User: The target is a YodL-like protein: MLKELVGKRKKRFDVTLYQTPVFSQKKGYQEVYRLPVEENNHKECLDNVFKVFNISDCIPNDYGGRYVGTGDIISIEEGRNGQSFYQLQSGGWMKINRIRLR

The starting nanobody, numbered sequentially, is: QVQLVESGGALVQPGGSLRLSCAASGFTVSDYAMRWYRQAPGKEREWVAAIAPFSAFTTYEDSVKGRFTISRDDARNTVYLQMNSLKPEDTAVYYCAADDMDVGRVSFGRGGYTHWGQGTQVTVSS

Here is the predicted structure of the unmutated complex.
Amino acid sequence: MLKELVGKRKKRFDVTLYQTPVFSQKKGYQEVYRLPVEENNHKECLDNVFKVFNISDCIPNDYGGRYVGTGDIISIEEGRNGQSFYQLQSGGWMKINRIRLR
Amino acid sequence: QVQLVESGGALVQPGGSLRLSCAASGFTVSDYAMRWYRQAPGKEREWVAAIAPFSAFTTYEDSVKGRFTISRDDARNTVYLQMNSLKPEDTAVYYCAADDMDVGRVSFGRGGYTHWGQGTQVTVSS
Repeated sequence: MLKELVGKRKKRFDVTLYQTPVFSQKKGYQEVYRLPVEENNHKECLDNVFKVFNISDCIPNDYGGRYVGTGDIISIEEGRNGQSFYQLQSGGWMKINRIRLR
Repeated sequence: QVQLVESGGALVQPGGSLRLSCAASGFTVSDYAMRWYRQAPGKEREWVAAIAPFSAFTTYEDSVKGRFTISRDDARNTVYLQMNSLKPEDTAVYYCAADDMDVGRVSFGRGGYTHWGQGTQVTVSS
């Protein structure tokens, strides 16, 4: 009860996942899935997406992409506040410019 | 032929530590999505930890976060699960799992291509 009174309300993020047709390609990203994610911030949102698409029992039945790995791109949309783009790199998720989504 | 062999399971007391190993053959562990799962008696198998292919990025199930660490040794083609501050609820058979990253996005049935080891028993009891 007390934790609920002090805790923050989670935000709704509209997430789009992008992958190249063949692993390791640098261009030709295509949208492979969209899902809502409720988390407190972008870091937790990205962690949640990685879990969903790297645990076989959590993957949506209609998902046709690869397990999320290095090179994949995620966009996070916060309603009217616009979009942010992140790419999974060797050191983790890195915020990137939309132009790398080609 | 893909093969995964887990080892390191033992009987330990609460608060103790164990390191599990998953030796892989037939593929390179850095190319695959490598994970640990566990299954307690009478329960469904549950995910524990994952390490991204070609990355140091790791993620954990909430109840083990801060206590367990997944890692990869490319030279030995082996994945580890370091388990610290063990609790009775960690008692389970632990399984290593690998998914092929070369399956393209247009491959139907991708979600069924998991390779599993035979498991190693971890028992946490006083």

All structures and binding outcomes here are predictions, not measurements.

The first design changes binder Ser55 to Arg and Gly104 to Pro. Ser55, in CDR2, hydrogen-bonds to the target's Gln89 backbone and rests against Ser90; Gly104, in CDR3, grazes target Arg66. Would you keep it or drop it?

Reply: Drop it; predicted binding suffers. No reliable pose emerges. Arginine may crowd the target loop, or proline may restrict CDR3.

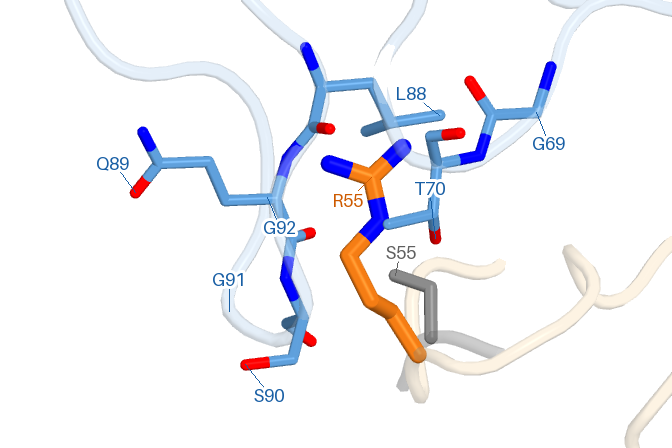
Ser55 to Arg, overlaid on the earlier pose near target Gln89 and Ser90, with the old side chain gray, the new orange and target residues blue. Here and below, any dashes link polar atoms that lie close in one sampled model; a bond that most other predictions lack is treated as absent in the text.

User: Binder Ala56 shares a backbone hydrogen bond with target Ser90. Would Ala56 to Thr be a step backward?

Reply: No, the prediction is more like standing still, so Ala56 stays. Threonine keeps that bond and adds another to the Ser90 backbone, perhaps only replacing a bond to water.

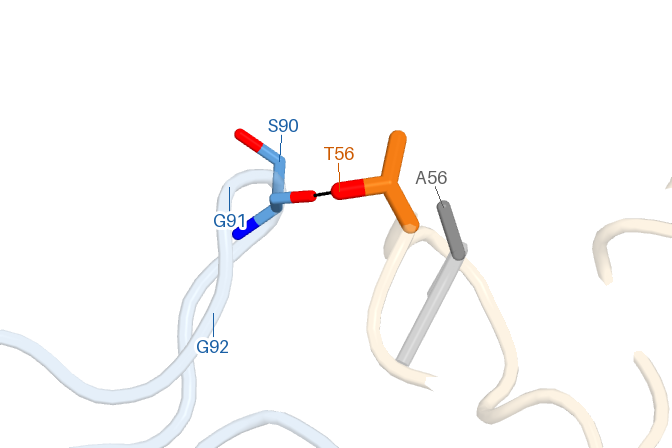
Ala56 to Thr beside target Ser90, Gly91 and Gly92.

User: In CDR2, Pro53 lies against target Gly69, and its backbone bonds to target Thr70. Does Pro53 to Ala retain, exceed or fall short of the starting binding?

Reply: It exceeds it in the prediction and becomes the baseline. Alanine keeps the Thr70 bond, though the Gly69 contact goes, as does binder Asp99's bond to target Tyr67. The contacts don't explain the gain; removing proline's ring may relax the loop.

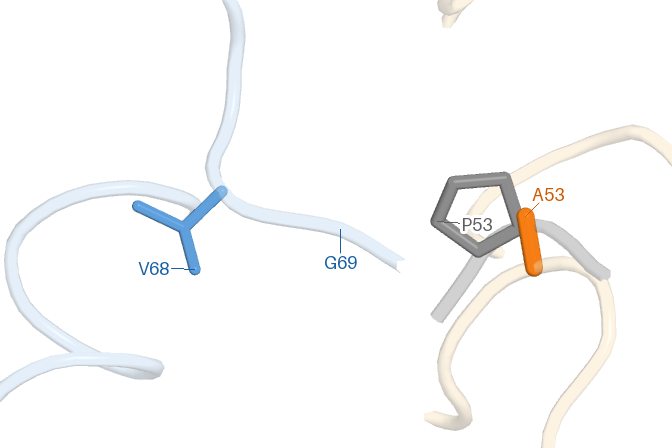
Pro53 to Ala beside target Val68 and Gly69.

User: Asp102 in CDR3 rests on target Phe23. How would Asp102 to Glu change the interaction?

Reply: It likely wouldn't, by the prediction, so Asp102 stays. Glutamate only brushes Phe23, while binder Arg105 no longer sits near the like-charged target Arg66. These small effects may cancel.

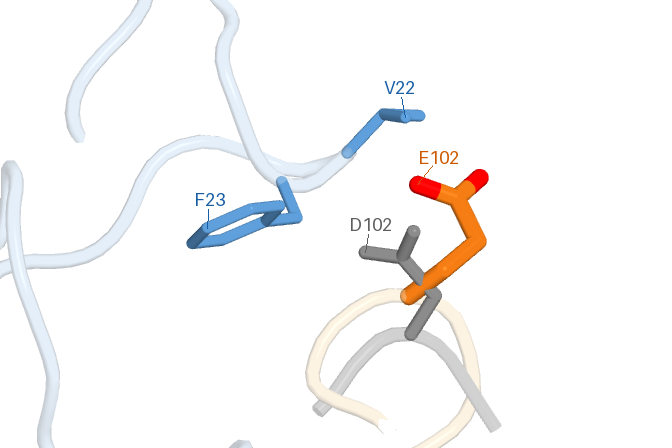
Asp102 to Glu beside target Val22 and Phe23.

User: Binder Gly104 skims target Gly65, Arg66 and Tyr67, while binder Gly109 has no lasting contact. Give a verdict on Gly104 to Tyr with Gly109 to Lys: tighter, looser or the same?

Reply: Tighter, as modelled, and both enter the baseline. Tyr104 lies against target Tyr67, while Lys109 finds no regular partner. Binder Asp99 regains its Tyr67 bond, Val103 meets that ring too, and Ser107 bonds to the target's Gly64 backbone, though binder Arg105 and Val106 lose contacts. CDR3 seems to resettle around Tyr67, but neither substitution can be credited alone.

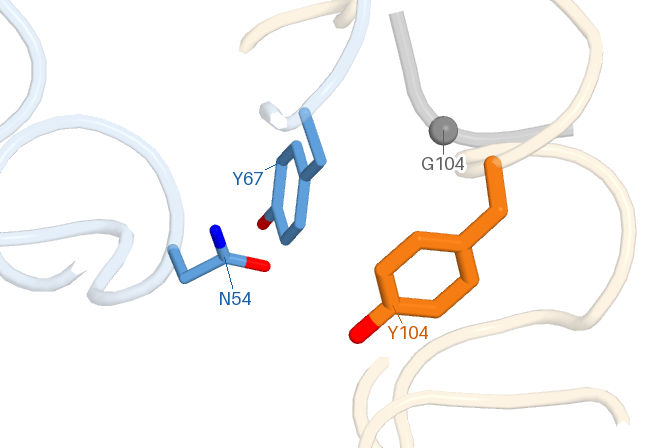
Gly104 to Tyr near target Asn54 and Tyr67, with the old binder overlaid on the new pose.

User: Binder Asp99 touches and hydrogen-bonds to target Tyr67. Would you keep or drop Asp99 to Lys?

Reply: Drop it; predicted binding suffers badly, and the pose is uncertain. Lysine reverses the charge and cannot accept a hydrogen bond from the tyrosine hydroxyl, which may be the cause.

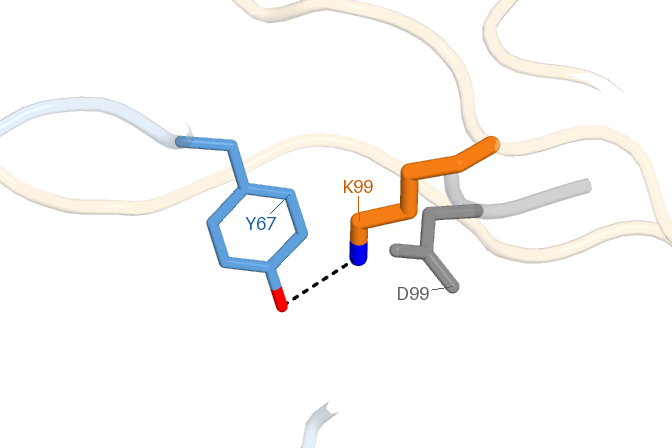
Asp99 to Lys beside target Tyr67.

User: Phe108 in CDR3 nestles among target Ser56, Ile59 and Tyr67, with a backbone bond to Gly65. Would Phe108 to Met be a step backward?

Reply: Yes, computed binding worsens. Methionine keeps only the Ile59 contact. Binder Val103 and Tyr104 also leave target Tyr67, and binder Ser107 loses its bond, suggesting that the rigid ring braces the surrounding loop.

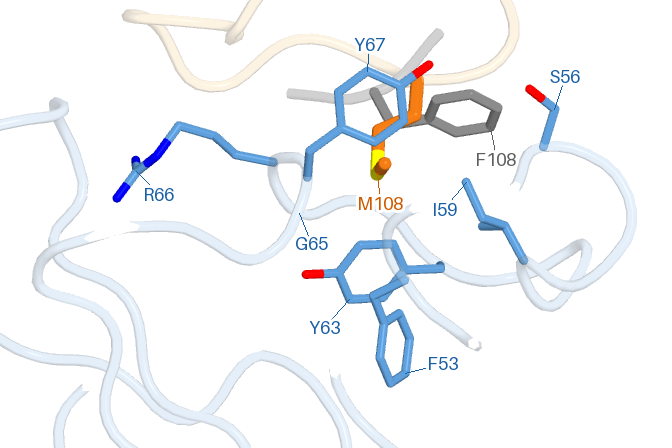
Phe108 to Met among target Ser56, Ile59 and Tyr67.

User: Binder Tyr104 leans on target Tyr67. Does Tyr104 to Ile retain, exceed or fall short of the baseline's binding?

Reply: It is predicted to fall short. Isoleucine makes no lasting contact. Binder Met101 reaches Tyr67, but Val103 leaves it, and binder Arg110 loses a bond to the target's Ile59 backbone. A shorter, branched side chain probably lacks the ring's reach.

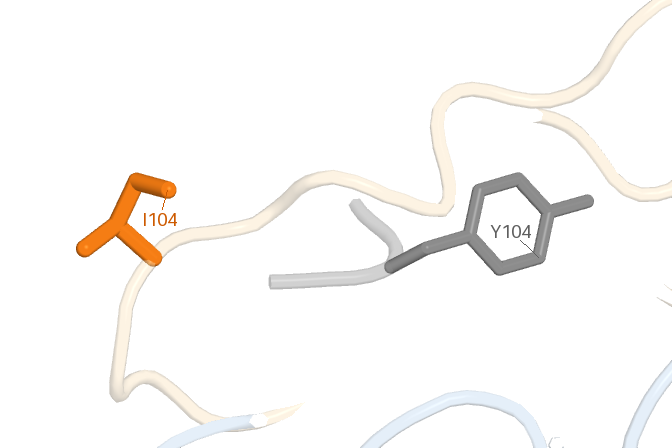
Tyr104 to Ile, with the old binder overlaid on the new pose.

User: Ala50 in CDR2 grazes target Phe50, and Ser107 in CDR3 bonds to the target's Gly64 backbone. How would Ala50 to Tyr with Ser107 to Asp change the interaction?

Reply: They are expected to weaken it greatly, leaving no dependable pose. Tyrosine may be too bulky there, and aspartate cannot donate a hydrogen bond as serine does. Either could be responsible.

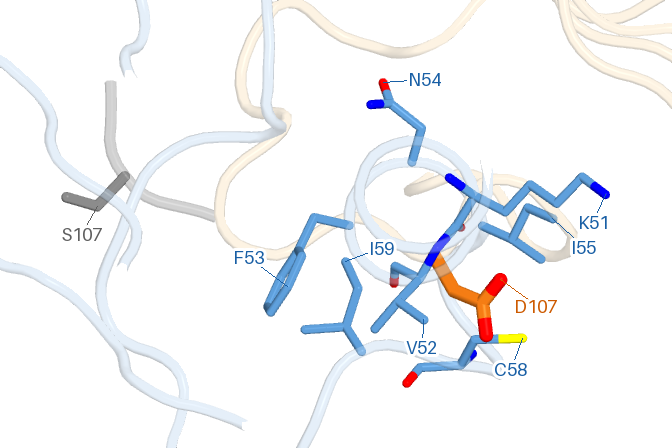
Ser107 to Asp, overlaid on the earlier pose, with target Asn54, Ile55 and Ile59.

User: Arg35 in CDR1 bonds to the target backbone at Asn54, binder Ser55 does so at Gln89 and Ser90, and binder Tyr104 touches target Tyr67. Are Arg35 to Asn, Ser55 to Met and Tyr104 to Phe together tighter, looser or the same?

Reply: Much looser, by the prediction. With no trustworthy pose the cause is unclear, but each substitution shortens a polar side chain or removes a hydroxyl, so lost hydrogen bonds are plausible.

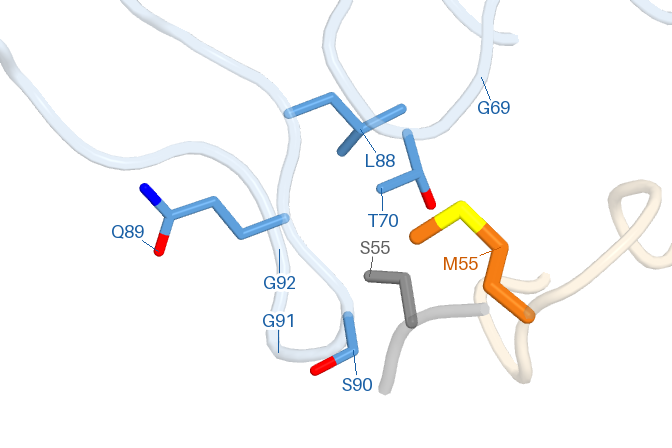
Ser55 to Met near target Gln89 and Ser90.

User: Thr59 in CDR2 bonds to target Asp47 and touches Phe50 and Lys51. Would you keep Thr59 to Asp, combined with Tyr104 to Lys at the contact with target Tyr67?

Reply: Drop it; modelled binding suffers severely, with no reliable pose. Aspartate may repel target Asp47, while lysine gives up an aromatic ring and brings positive charge near target Arg66.

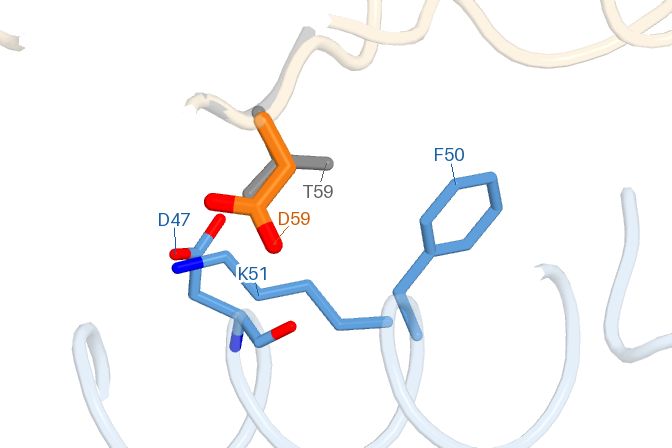
Thr59 to Asp, overlaid on the earlier pose near target Asp47, Phe50 and Lys51.

User: Binder Phe54 contacts target Phe23 and Thr70, binder Phe57 sits against target Phe50, Leu88 and Trp93, and binder Thr59 bonds to target Asp47. Would Phe54 to Tyr, Phe57 to Arg and Thr59 to Gln be a step backward?

Reply: Yes, predicted binding worsens sharply, and the binder cannot be placed with confidence. Arginine's charge in a hydrophobic patch is a reasonable suspect, though the other substitutions may contribute.

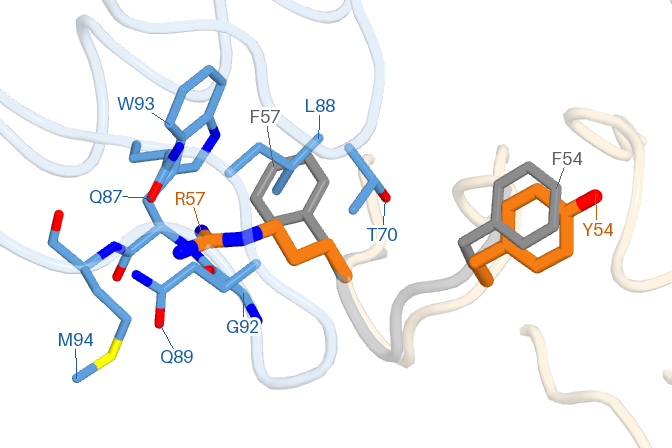
Phe57 to Arg and Phe54 to Tyr, overlaid on the earlier pose near target Thr70, Leu88 and Trp93.

User: Return to binder Asp99, the hydrogen-bond partner of target Tyr67. Does Asp99 to Arg retain, exceed or fall short of the baseline's binding?

Reply: It falls far short in the prediction, without a dependable pose. Lysine fares similarly, suggesting that a long, positive side chain is a poor substitute for this short acceptor.

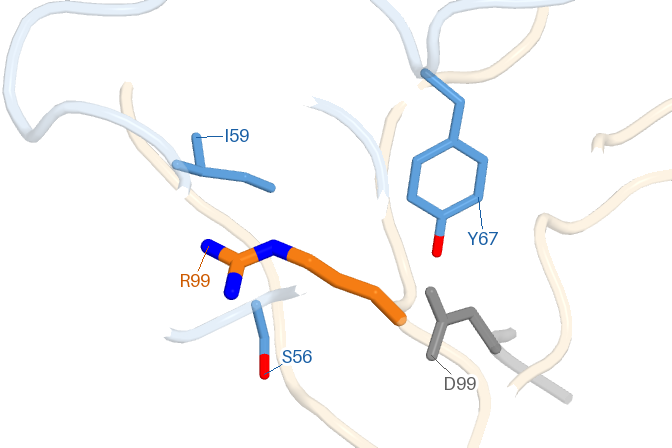
Asp99 to Arg near target Ser56, Ile59 and Tyr67.

User: Binder Phe57 touches target Phe50, Leu88 and Trp93, whereas Asp100 and Lys109 in CDR3 have no consistent contacts. How would Phe57 to Tyr, Asp100 to Arg and Lys109 to Gly change the interaction?

Reply: They are predicted to strengthen it greatly, and this design becomes the baseline. Tyr57 keeps the hydrophobic contacts, adds target Gly92 and hydrogen-bonds to target Asp47. Arg100 and Gly109 only brush target Tyr67.

Elsewhere, binder Arg35 gains a bond to target Asn54, and Met101 settles against target Tyr67. Binder Val103 and Tyr104 leave that ring, the latter bonding to the target's Pro21 backbone, and binder Phe54 loses its bond to target Thr70. Tyrosine seems suited to a hydrophobic patch with an acidic rim, but its share of the gain is not isolated.

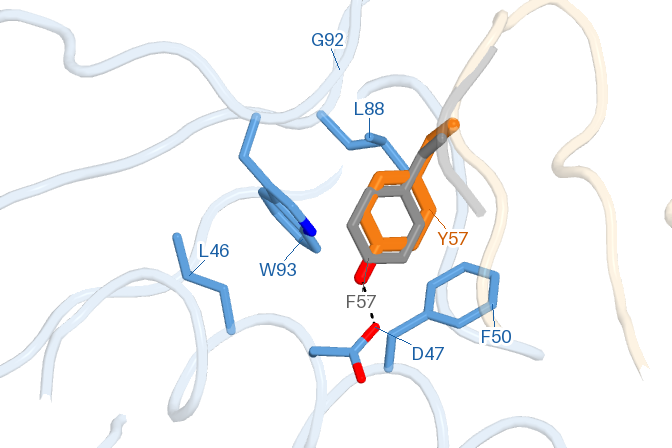
Phe57 to Tyr among target Asp47, Phe50, Leu88 and Trp93.

User: Binder Tyr57 bonds to target Asp47, Asp102 touches target Phe23, and Val103 skims target Arg66 and Tyr67. What is the verdict on Tyr57 to Phe, Asp102 to Asn and Val103 to Ile: tighter, looser or the same?

Reply: Far looser, as computed. Asn102 and Ile103 both touch Phe23, but Phe57 loses target Asp47 and Gly92. Bonds from binder Arg35 to target Asn54 and binder Tyr104 to target Arg66 also go. The missing hydroxyl probably matters, though the CDR3 substitutions may too.

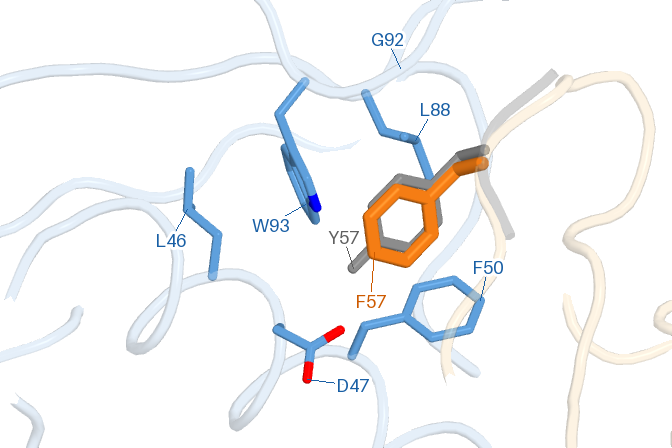
Tyr57 to Phe near target Asp47, Phe50 and Gly92.

User: Binder Tyr104 bonds to target Pro21 and Arg66, Asp99 to target Tyr67, and Tyr57 to target Asp47. Would you keep or drop a design with Tyr57 to Phe, Asp99 to Leu and Tyr104 to Gly?

Reply: Drop it; expected binding suffers heavily. Phe57 stays on the hydrophobic patch and Leu99 on Tyr67, but neither hydrogen-bonds, and Gly104 hardly reaches Arg66. Binder Ser55 and Arg105 lose contacts too. Packing alone apparently cannot replace these polar interactions.

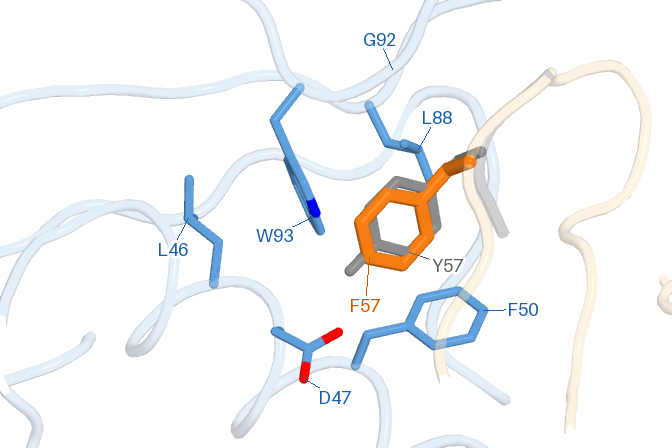
Tyr57 to Phe near target Asp47, Leu88 and Trp93.

User: Binder Ala53 bonds through its backbone to target Thr70, and Met101 touches target Phe23 and Tyr67. Binder Arg105 lies along target Ile59, Tyr63 and Gly64, bonding to that loop's backbone. Would Ala53 to Glu, Met101 to Phe and Arg105 to Asn be a step backward?

Reply: Yes, a large one in the prediction. Glu53 keeps the backbone bond, but Phe101 holds only Phe23 and Asn105 has no stable contact. Binder Phe108 also leaves target Ile59, Arg66 and Tyr67. Losing arginine's reach may unseat CDR3, although the substitutions cannot be separated.

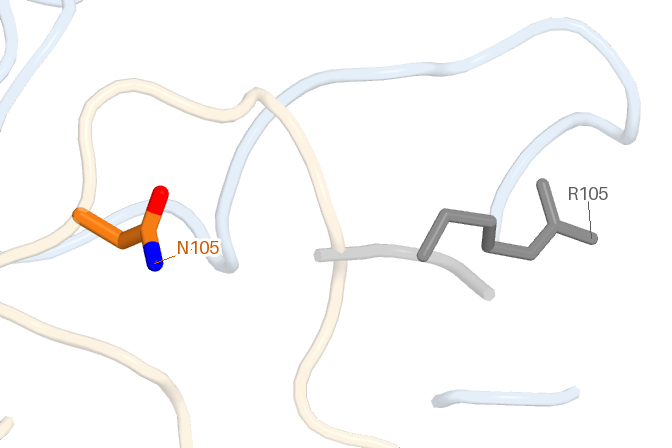
Arg105 to Asn, with the old binder overlaid on the new pose.

User: Which design is best overall, and what does this target want?

Reply: The best carries Pro53 to Ala, Phe57 to Tyr, Asp100 to Arg and Gly104 to Tyr, with position 109 back to glycine. It is predicted to bind far better than the start, with a confidently modelled interface.

Its sequence is: QVQLVESGGALVQPGGSLRLSCAASGFTVSDYAMRWYRQAPGKEREWVAAIAAFSAYTTYEDSVKGRFTISRDDARNTVYLQMNSLKPEDTAVYYCAADRMDVYRVSFGRGGYTHWGQGTQVTVSS

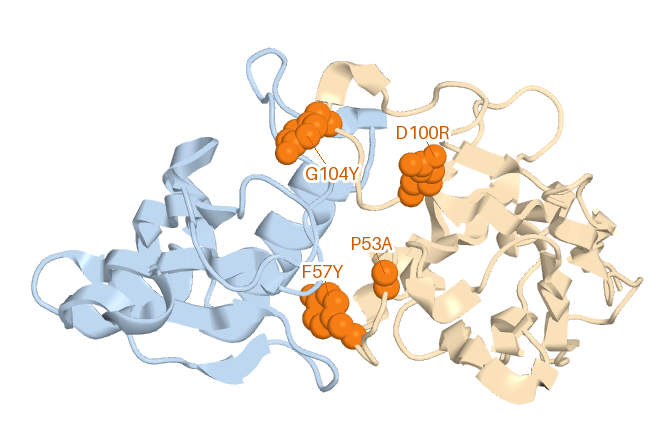
The final complex, with the target pale blue, the binder pale orange and side chains that differ from the start as orange spheres.

In CDR2, the predictions favor alanine over proline at 53 and tyrosine at 57, whose ring covers target Phe50, Leu88 and Trp93 while its hydroxyl reaches Asp47. Small hydroxyl side chains at binder 55 and 59 bond to the target's Gln89–Ser90 backbone and Asp47, respectively. Outside that loop, binder Arg35 holds target Asn54, framework Trp47 rests on target Lys51 and Ile55, and framework Asp62 forms a salt bridge with that lysine.

In CDR3, they favor a short acceptor at 99 for target Tyr67 and aromatic rings at 104 and 108, with Arg105 stretching along the target loop from Ile59 to Gly65.

They disfavor positive charge at binder 99 and aliphatic replacements at 104 or 108. Less certainly, since the evidence comes from combined substitutions, they also disfavor bulk at 50 or 55, charge or a missing hydroxyl at 57, an acid at 59 or 107, and shortening Arg35 or Arg105.